# Fitting a nanobody to methionyl-tRNA formyltransferase

How does a binder cover a surface that is partly oily and partly polar? This site on bacterial methionyl-tRNA formyltransferase mixes a loop phenylalanine and small strand residues with amides and acids. Covering nonpolar groups frees water, but a polar group stripped of water needs a new partner.

Target sequence: MATYEGWCKADDVQVKWEENTSTVFNMIRGADPQPGANTTFNGTKLSLYDAAASSDNTAIPGTVISIGEFGIQISTGDGAVNIGRVRESGSGKVTSSEWAESVGLAVGDLLGT

Starting nanobody: EVQLVESGGGLVQPGGSLRLSCAASGFTFSTYSMAWFRQAPGKEREFVAESLSSNSNFYGASVVGRFTMSRDDSKNTVYLQMNSLRAEDTAVYYCAASKERRTGGSPAYWGQGTLVTVSS

The two are predicted to dock like this:
Amino acid sequence: MATYEGWCKADDVQVKWEENTSTVFNMIRGADPQPGANTTFNGTKLSLYDAAASSDNTAIPGTVISIGEFGIQISTGDGAVNIGRVRESGSGKVTSSEWAESVGLAVGDLLGT
Amino acid sequence: EVQLVESGGGLVQPGGSLRLSCAASGFTFSTYSMAWFRQAPGKEREFVAESLSSNSNFYGASVVGRFTMSRDDSKNTVYLQMNSLRAEDTAVYYCAASKERRTGGSPAYWGQGTLVTVSS
Repeated sequence: MATYEGWCKADDVQVKWEENTSTVFNMIRGADPQPGANTTFNGTKLSLYDAAASSDNTAIPGTVISIGEFGIQISTGDGAVNIGRVRESGSGKVTSSEWAESVGLAVGDLLGT
Repeated sequence: EVQLVESGGGLVQPGGSLRLSCAASGFTFSTYSMAWFRQAPGKEREFVAESLSSNSNFYGASVVGRFTMSRDDSKNTVYLQMNSLRAEDTAVYYCAASKERRTGGSPAYWGQGTLVTVSS
């Protein structure tokens, strides 16, 4: 199938958690606030905002390694990112803590699924 | 009673450095995530940095490369070393603590804040 475009588009901002931290972090930053980089959880798409980065070693990419009032931390290929706010389609931005409670997110859960 | 007491704020020139401290009491420090937030007048409170109990540190985009957070569990204290300060770093800086857990959020405890002014 031929592509119309040779580079990044709004629909190309899906996060690939297996990429290195700088790539994931810069994708989320670059798409914040529009269009919002996205991932999925239990088939539900969500956009990611307010990224912070760490170089510390990680679990399997996409794994939630911490949930807290200050954000949720997700492993990448060589580090981790913290996500402060998220938005499900058709909803407003909420804190990652509020979202995690609403969907029953737990440490060890895998995003991108 | 949980207490978080920030100190080290003040007036500093652009390009300068400042080190903030936050002394914590009233909880088991080693099981809490510690964070710095800041709020400038008329702005939303902004995440600055977080140190997990595992010693993993996270930094917001606006400060990465310039600020360094550290924690000293023996003194129940976290620090924020702020280098290459800019006028836009002017804000009240808040220390915050939240218990790490497997599911859902725990309410954070917040300090009173310490003012940092970056100005000629």

Numbering is sequential along each chain, not an antibody scheme. All structures and outcomes here are computed predictions, untested by experiment.

The starting nanobody lays CDR2 along target residues A52 to D56, while its CDR1, CDR3 and framework gather around target F70. Each mutant is made from the running best, initially this design, and compared with it.

## L52E

Problem: What consequence does L52E have for predicted binding?

Solution: It becomes much weaker. Binder L52, in CDR2, rests against target S66 and Q73; with glutamate, no reliable pose emerges. Those neighbours are polar but uncharged, so a partly buried carboxylate may be poorly compensated.

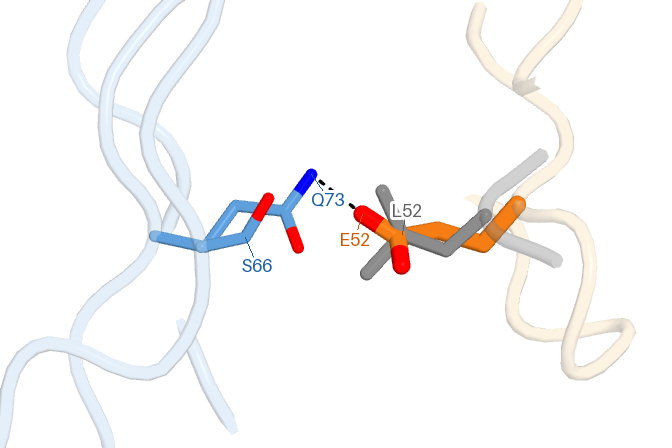
L52E near target S66 and Q73, with the old side chain gray, the new one orange and target residues blue. The close-ups each come from a single predicted structure, whose polar contacts are dashed; the text counts only contacts that most of the models share.

## A97D/R102T

Problem: Is A97D/R102T tolerated without loss of predicted affinity?

Solution: No, much is lost. In binder CDR3, A97 grazes target F70, and R102 makes a backbone-to-backbone hydrogen bond with target V107. The mutant cannot be placed with confidence. An acid near the ring or a reshaped loop could be responsible.

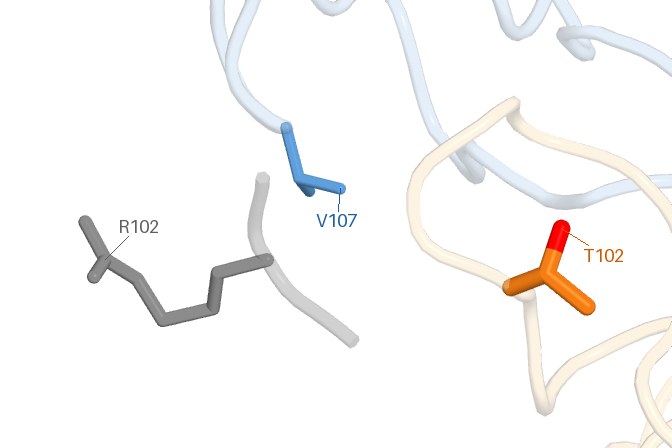
R102T near target V107, with the mutant laid onto the earlier pose.

## S56N

Problem: After S56N, how well is the nanobody expected to bind?

Solution: Probably better than before. Binder S56, in CDR2, touches and hydrogen-bonds to target D56. Asparagine still leans on D56 but bonds to target S54 instead, perhaps because its longer amide reaches a better-placed partner. Although binder A108 loses contact with target E69, this mutant becomes the running best.

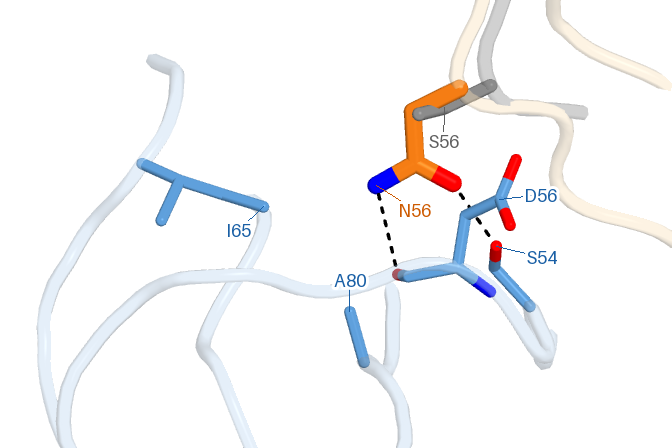
S56N among target S54, D56, I65 and A80.

## S33T/R102W

Problem: What does S33T/R102W do to modelled binding?

Solution: It becomes far weaker. Binder S33, in CDR1, now only brushes target F70, while binder R102 holds target V107 through the backbone. No dependable pose remains. Tryptophan could in principle keep that bond, so bulk at either position may be the trouble.

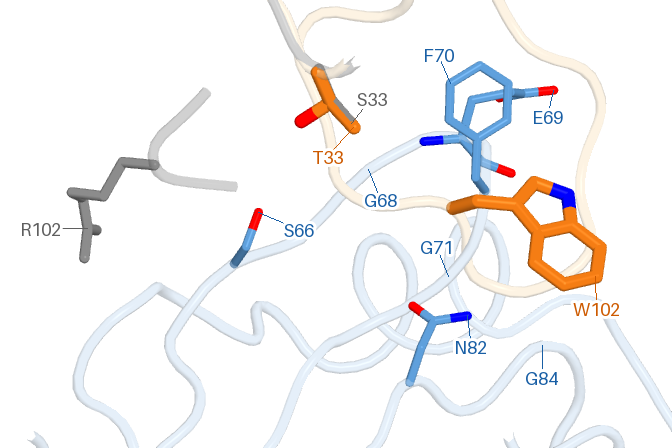
R102W and S33T laid onto the earlier pose, with target residues including S66, E69, F70 and N82.

## E50V

Problem: Is E50V tolerated, as far as predicted affinity goes?

Solution: Yes, with affinity about unchanged. Binder E50, in CDR2, lies against target F70 and hydrogen-bonds to target Q73. Valine keeps only the ring contact, but binder S33 closes on F70 and the binder's G105 backbone bonds to target S97. These gains, or easier burial, may offset the lost bond. The running best keeps E50.

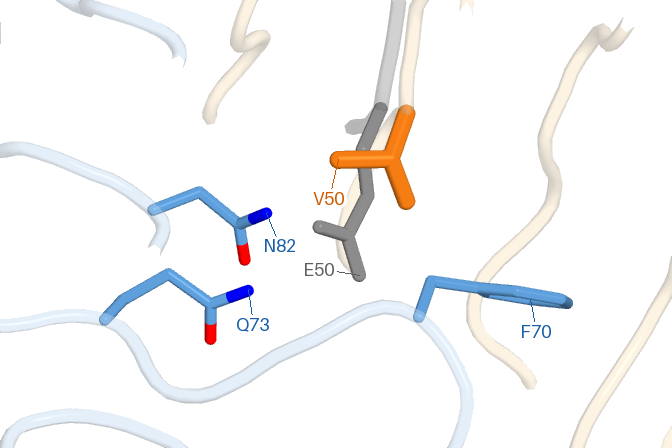
E50V near target F70, Q73 and N82.

## N57T/G105T

Problem: After N57T/G105T, how well should the nanobody bind?

Solution: Probably better, according to the prediction. Binder position 57, in CDR2, keeps its backbone hydrogen bond to target S54. In CDR3, G105 only skims target I67, G68 and E69, whereas threonine sits against target G68 and S97 and hydrogen-bonds to E69. Binder A108 also regains E69.

Threonine's methyl and hydroxyl plausibly suit this mixed patch, though neither swap is tested alone. Both join S56N in the running best.

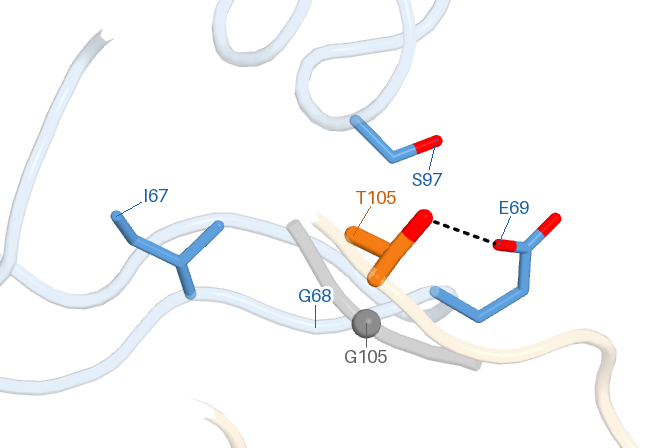
G105T among target I67, G68, E69 and S97.

## A97R

Problem: What consequence does A97R have for computed binding?

Solution: It becomes much weaker. Binder A97, at the base of CDR3, has only a glancing contact with target F70, yet arginine leaves no trustworthy pose. A long, charged side chain may disturb the loop's position around the ring.

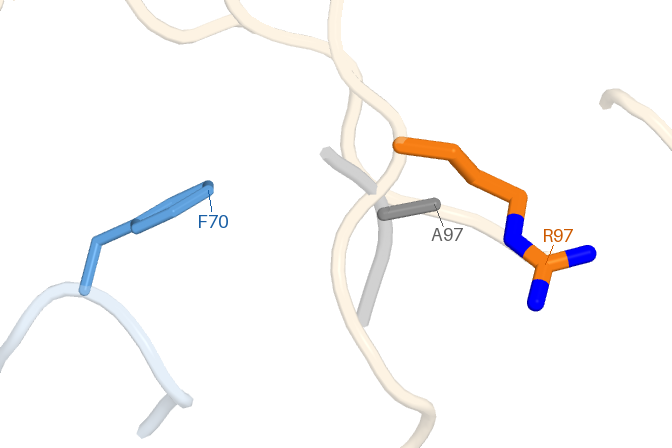
A97R near target F70.

## L52Y/A97I

Problem: Is L52Y/A97I tolerated without loss of modelled affinity?

Solution: No, the loss is large. Binder Y52 touches and hydrogen-bonds to target Q73 but gives up leucine's contact with target S66. Binder I97, like alanine, hardly meets target F70. Binder E50 loses its bond to Q73, and binder T105 loses target G68 and E69. Extra bulk at either position may unsettle the fit.

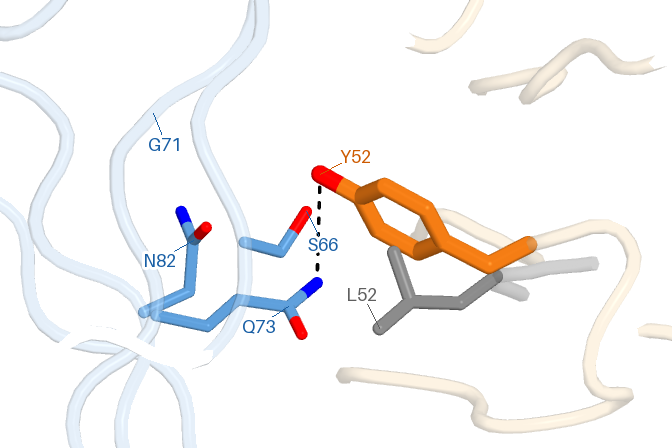
L52Y among target S66, G71, Q73 and N82.

## F58Q/A108L

Problem: After F58Q/A108L, how well is the nanobody predicted to bind?

Solution: Probably far less well. Binder F58, in CDR2, covers target A52, A53, S54, Q73, A80, V81 and N82; binder A108, in CDR3, nestles against target E69 and F70. The mutant's placement is uncertain. Glutamine gives up a broad nonpolar face and leucine may crowd the target loop, but their effects cannot be separated.

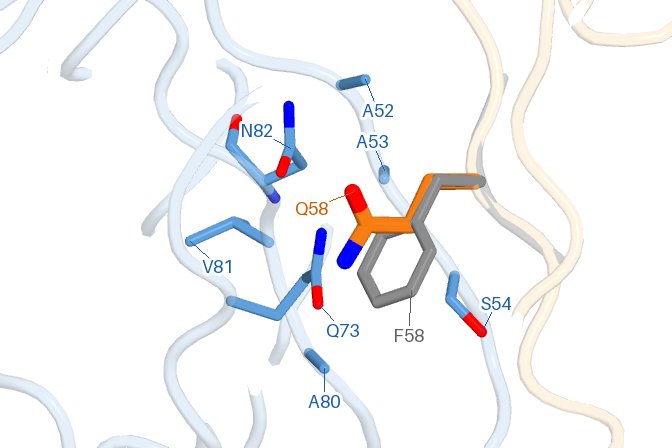
F58Q laid onto the earlier pose, near target A52 to S54, Q73 and A80 to N82.

## E50K

Problem: How does E50K affect predicted binding?

Solution: It becomes weaker. Lysine touches target F70 and Q73, but hydrogen-bonds to target N82 where glutamate bonds to Q73. Binder T105 also loses its bond to target E69. Since valine is tolerated without the Q73 bond, lysine's length or positive charge is the likelier cause.

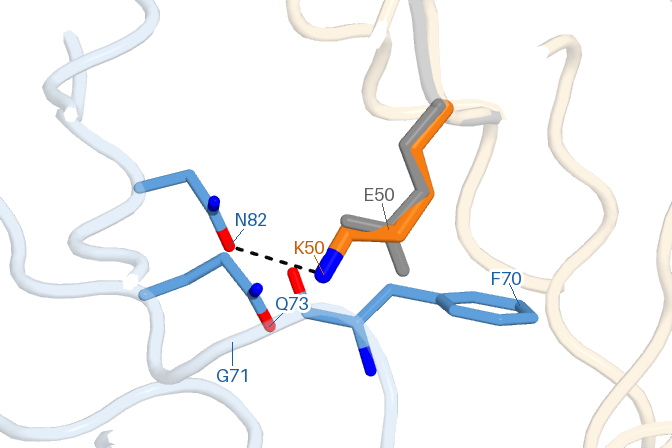
E50K among target F70, G71, Q73 and N82.

## E50P

Problem: Is E50P tolerated without loss of computed affinity?

Solution: No, affinity falls sharply. Glutamate's contacts with target F70 and Q73 give way to an unresolved binding mode. Proline resembles valine in size but lacks a backbone NH and restricts the chain, so it may distort the strand leading into CDR2.

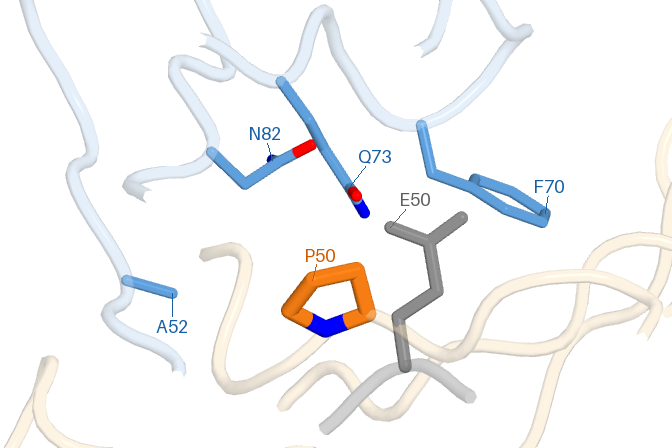
E50P near target A52, F70, Q73 and N82.

## Y59W

Problem: After Y59W, how well does the modelled nanobody bind?

Solution: Probably much less well. Binder position 59, in CDR2, keeps its backbone-to-backbone hydrogen bond with target A53, while binder T105 slips off target G68. The contacts do not explain so large a drop.

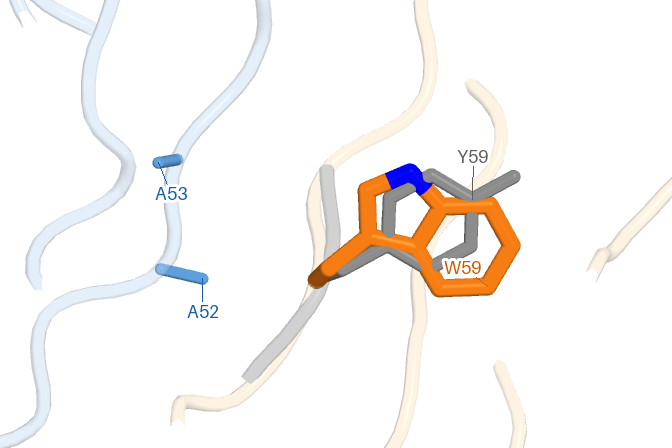
Y59W near target A52 and A53.

## T57S/R101S

Problem: What consequence does T57S/R101S have for expected binding?

Solution: It becomes weaker. Binder S57 retains the backbone bond to target S54, and S101 in CDR3, like arginine, only grazes target I67 and V107. Binder T105 loses its bond to target E69, so either swap might act indirectly through loop shape.

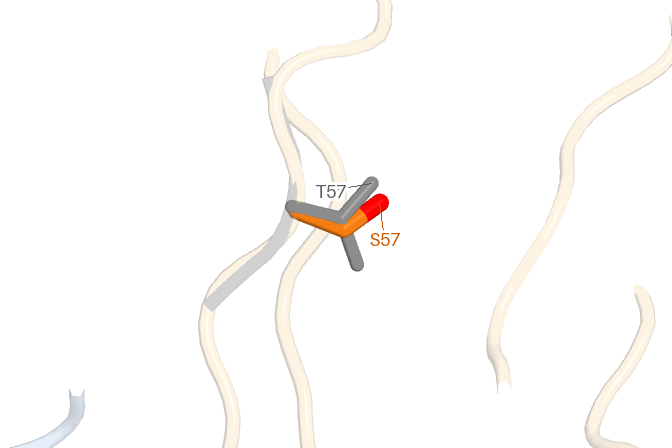
T57S, with no target residue close enough to be drawn.

## L52H/G104M

Problem: Is L52H/G104M tolerated without loss of predicted affinity?

Solution: No, a great deal is lost. Binder H52, like tyrosine, touches and bonds to target Q73 but leaves target S66. In CDR3, M104 lacks even glycine's faint contact with target I67 and L105.

Binder S33 gains target F70, and binder E44 forms a salt bridge with target R85. However, binder R102 loses its bond to target V107, and binder T105 loses target G68 and E69. The ring at 52, the loss of a flexible glycine, or both may loosen CDR3's hold.

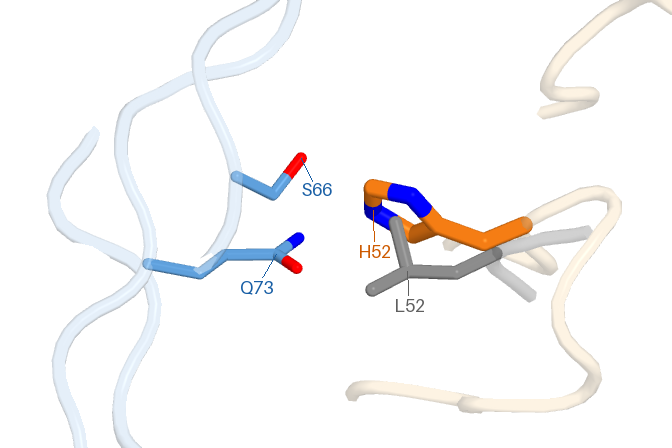
L52H near target S66 and Q73.

## A108D

Problem: After A108D, how well is the nanobody expected to bind?

Solution: Probably far less well. Binder A108 fits against target E69 and F70; with aspartate, no convincing pose is found. A carboxylate would likely repel E69 and be costly to bury beside the ring, and size may also matter.

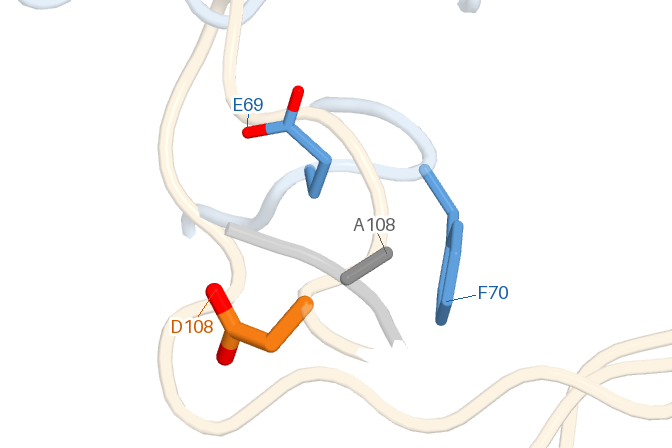
A108D laid onto the earlier pose, beside target E69 and F70.

## F58R

Problem: What does F58R do to computed binding?

Solution: It becomes much weaker. Arginine trades phenylalanine's broad coverage of the target strands for a hydrogen bond to target N82, and the nanobody shifts. Binder E50 and L52 lose their hold on target Q73, and binder N56 loses its bond to target S54. This single swap suggests that the ring anchors CDR2.

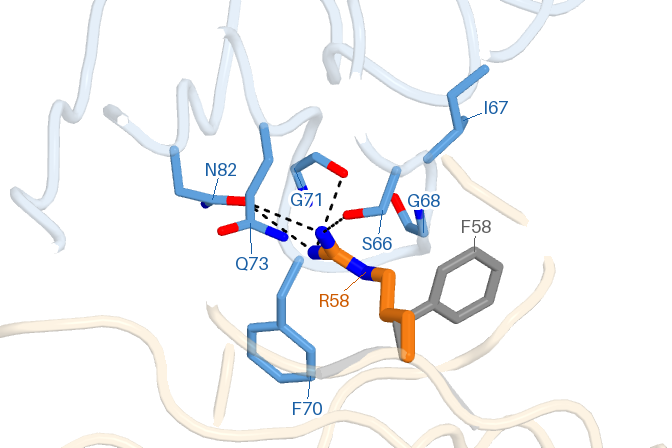
F58R with the old binder laid onto the new pose, near target residues including S66, F70, Q73 and N82.

## L52W

Problem: Is L52W tolerated without loss of modelled affinity?

Solution: No, the drop is steep. Leucine fits against target S66 and Q73, while tryptophan yields no credible pose. Taken with glutamate, tyrosine and histidine, this suggests a space suited to a compact aliphatic side chain, although the latter two come with other swaps.

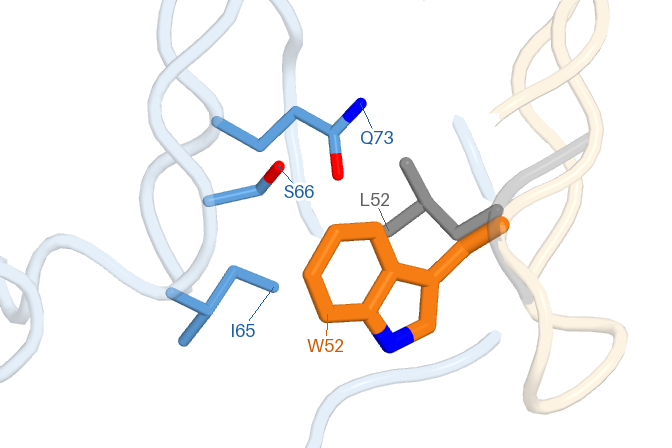
L52W near target I65, S66 and Q73.

## What this target wants

The overall best design carries S56N/N57T/G105T. It is predicted to bind far better than the start, with moderate confidence in its interface.

Final nanobody: EVQLVESGGGLVQPGGSLRLSCAASGFTFSTYSMAWFRQAPGKEREFVAESLSSNNTFYGASVVGRFTMSRDDSKNTVYLQMNSLRAEDTAVYYCAASKERRTGTSPAYWGQGTLVTVSS

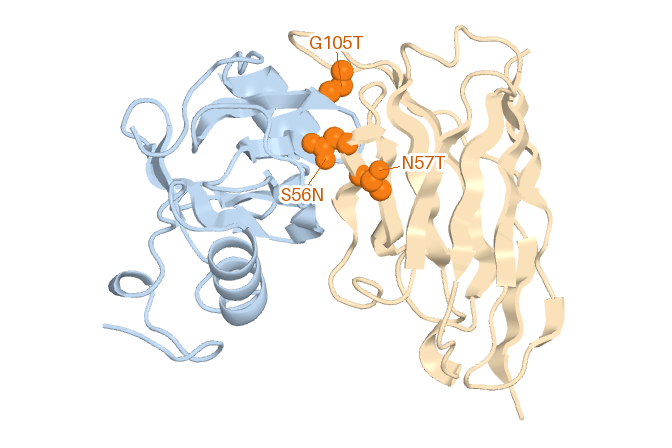
The final complex, with the target pale blue, the binder pale orange and side chains that differ from the start as orange spheres.

Along the target strands, the predictions favor phenylalanine at binder position 58, leucine at 52 and tyrosine at 59, with backbone bonds from 57 and 59 to target S54 and A53. Asparagine at binder 56 adds a favorable polar link to target S54.

Around target F70, they favor the existing shell of binder A35, F37, A96, S98, A108 and W110, completed by glutamate or valine at 50. Threonine at binder 105, favored together with T57, offers a small side chain that can bond to target E69, while binder R102 ties CDR3 to the backbone of target V107.

The predictions discourage charge or large rings at binder 52, arginine at 58 or 97, aspartate at 108, lysine or proline at 50, and tryptophan at 59. They favor a new hydrogen bond only where the surrounding fit survives.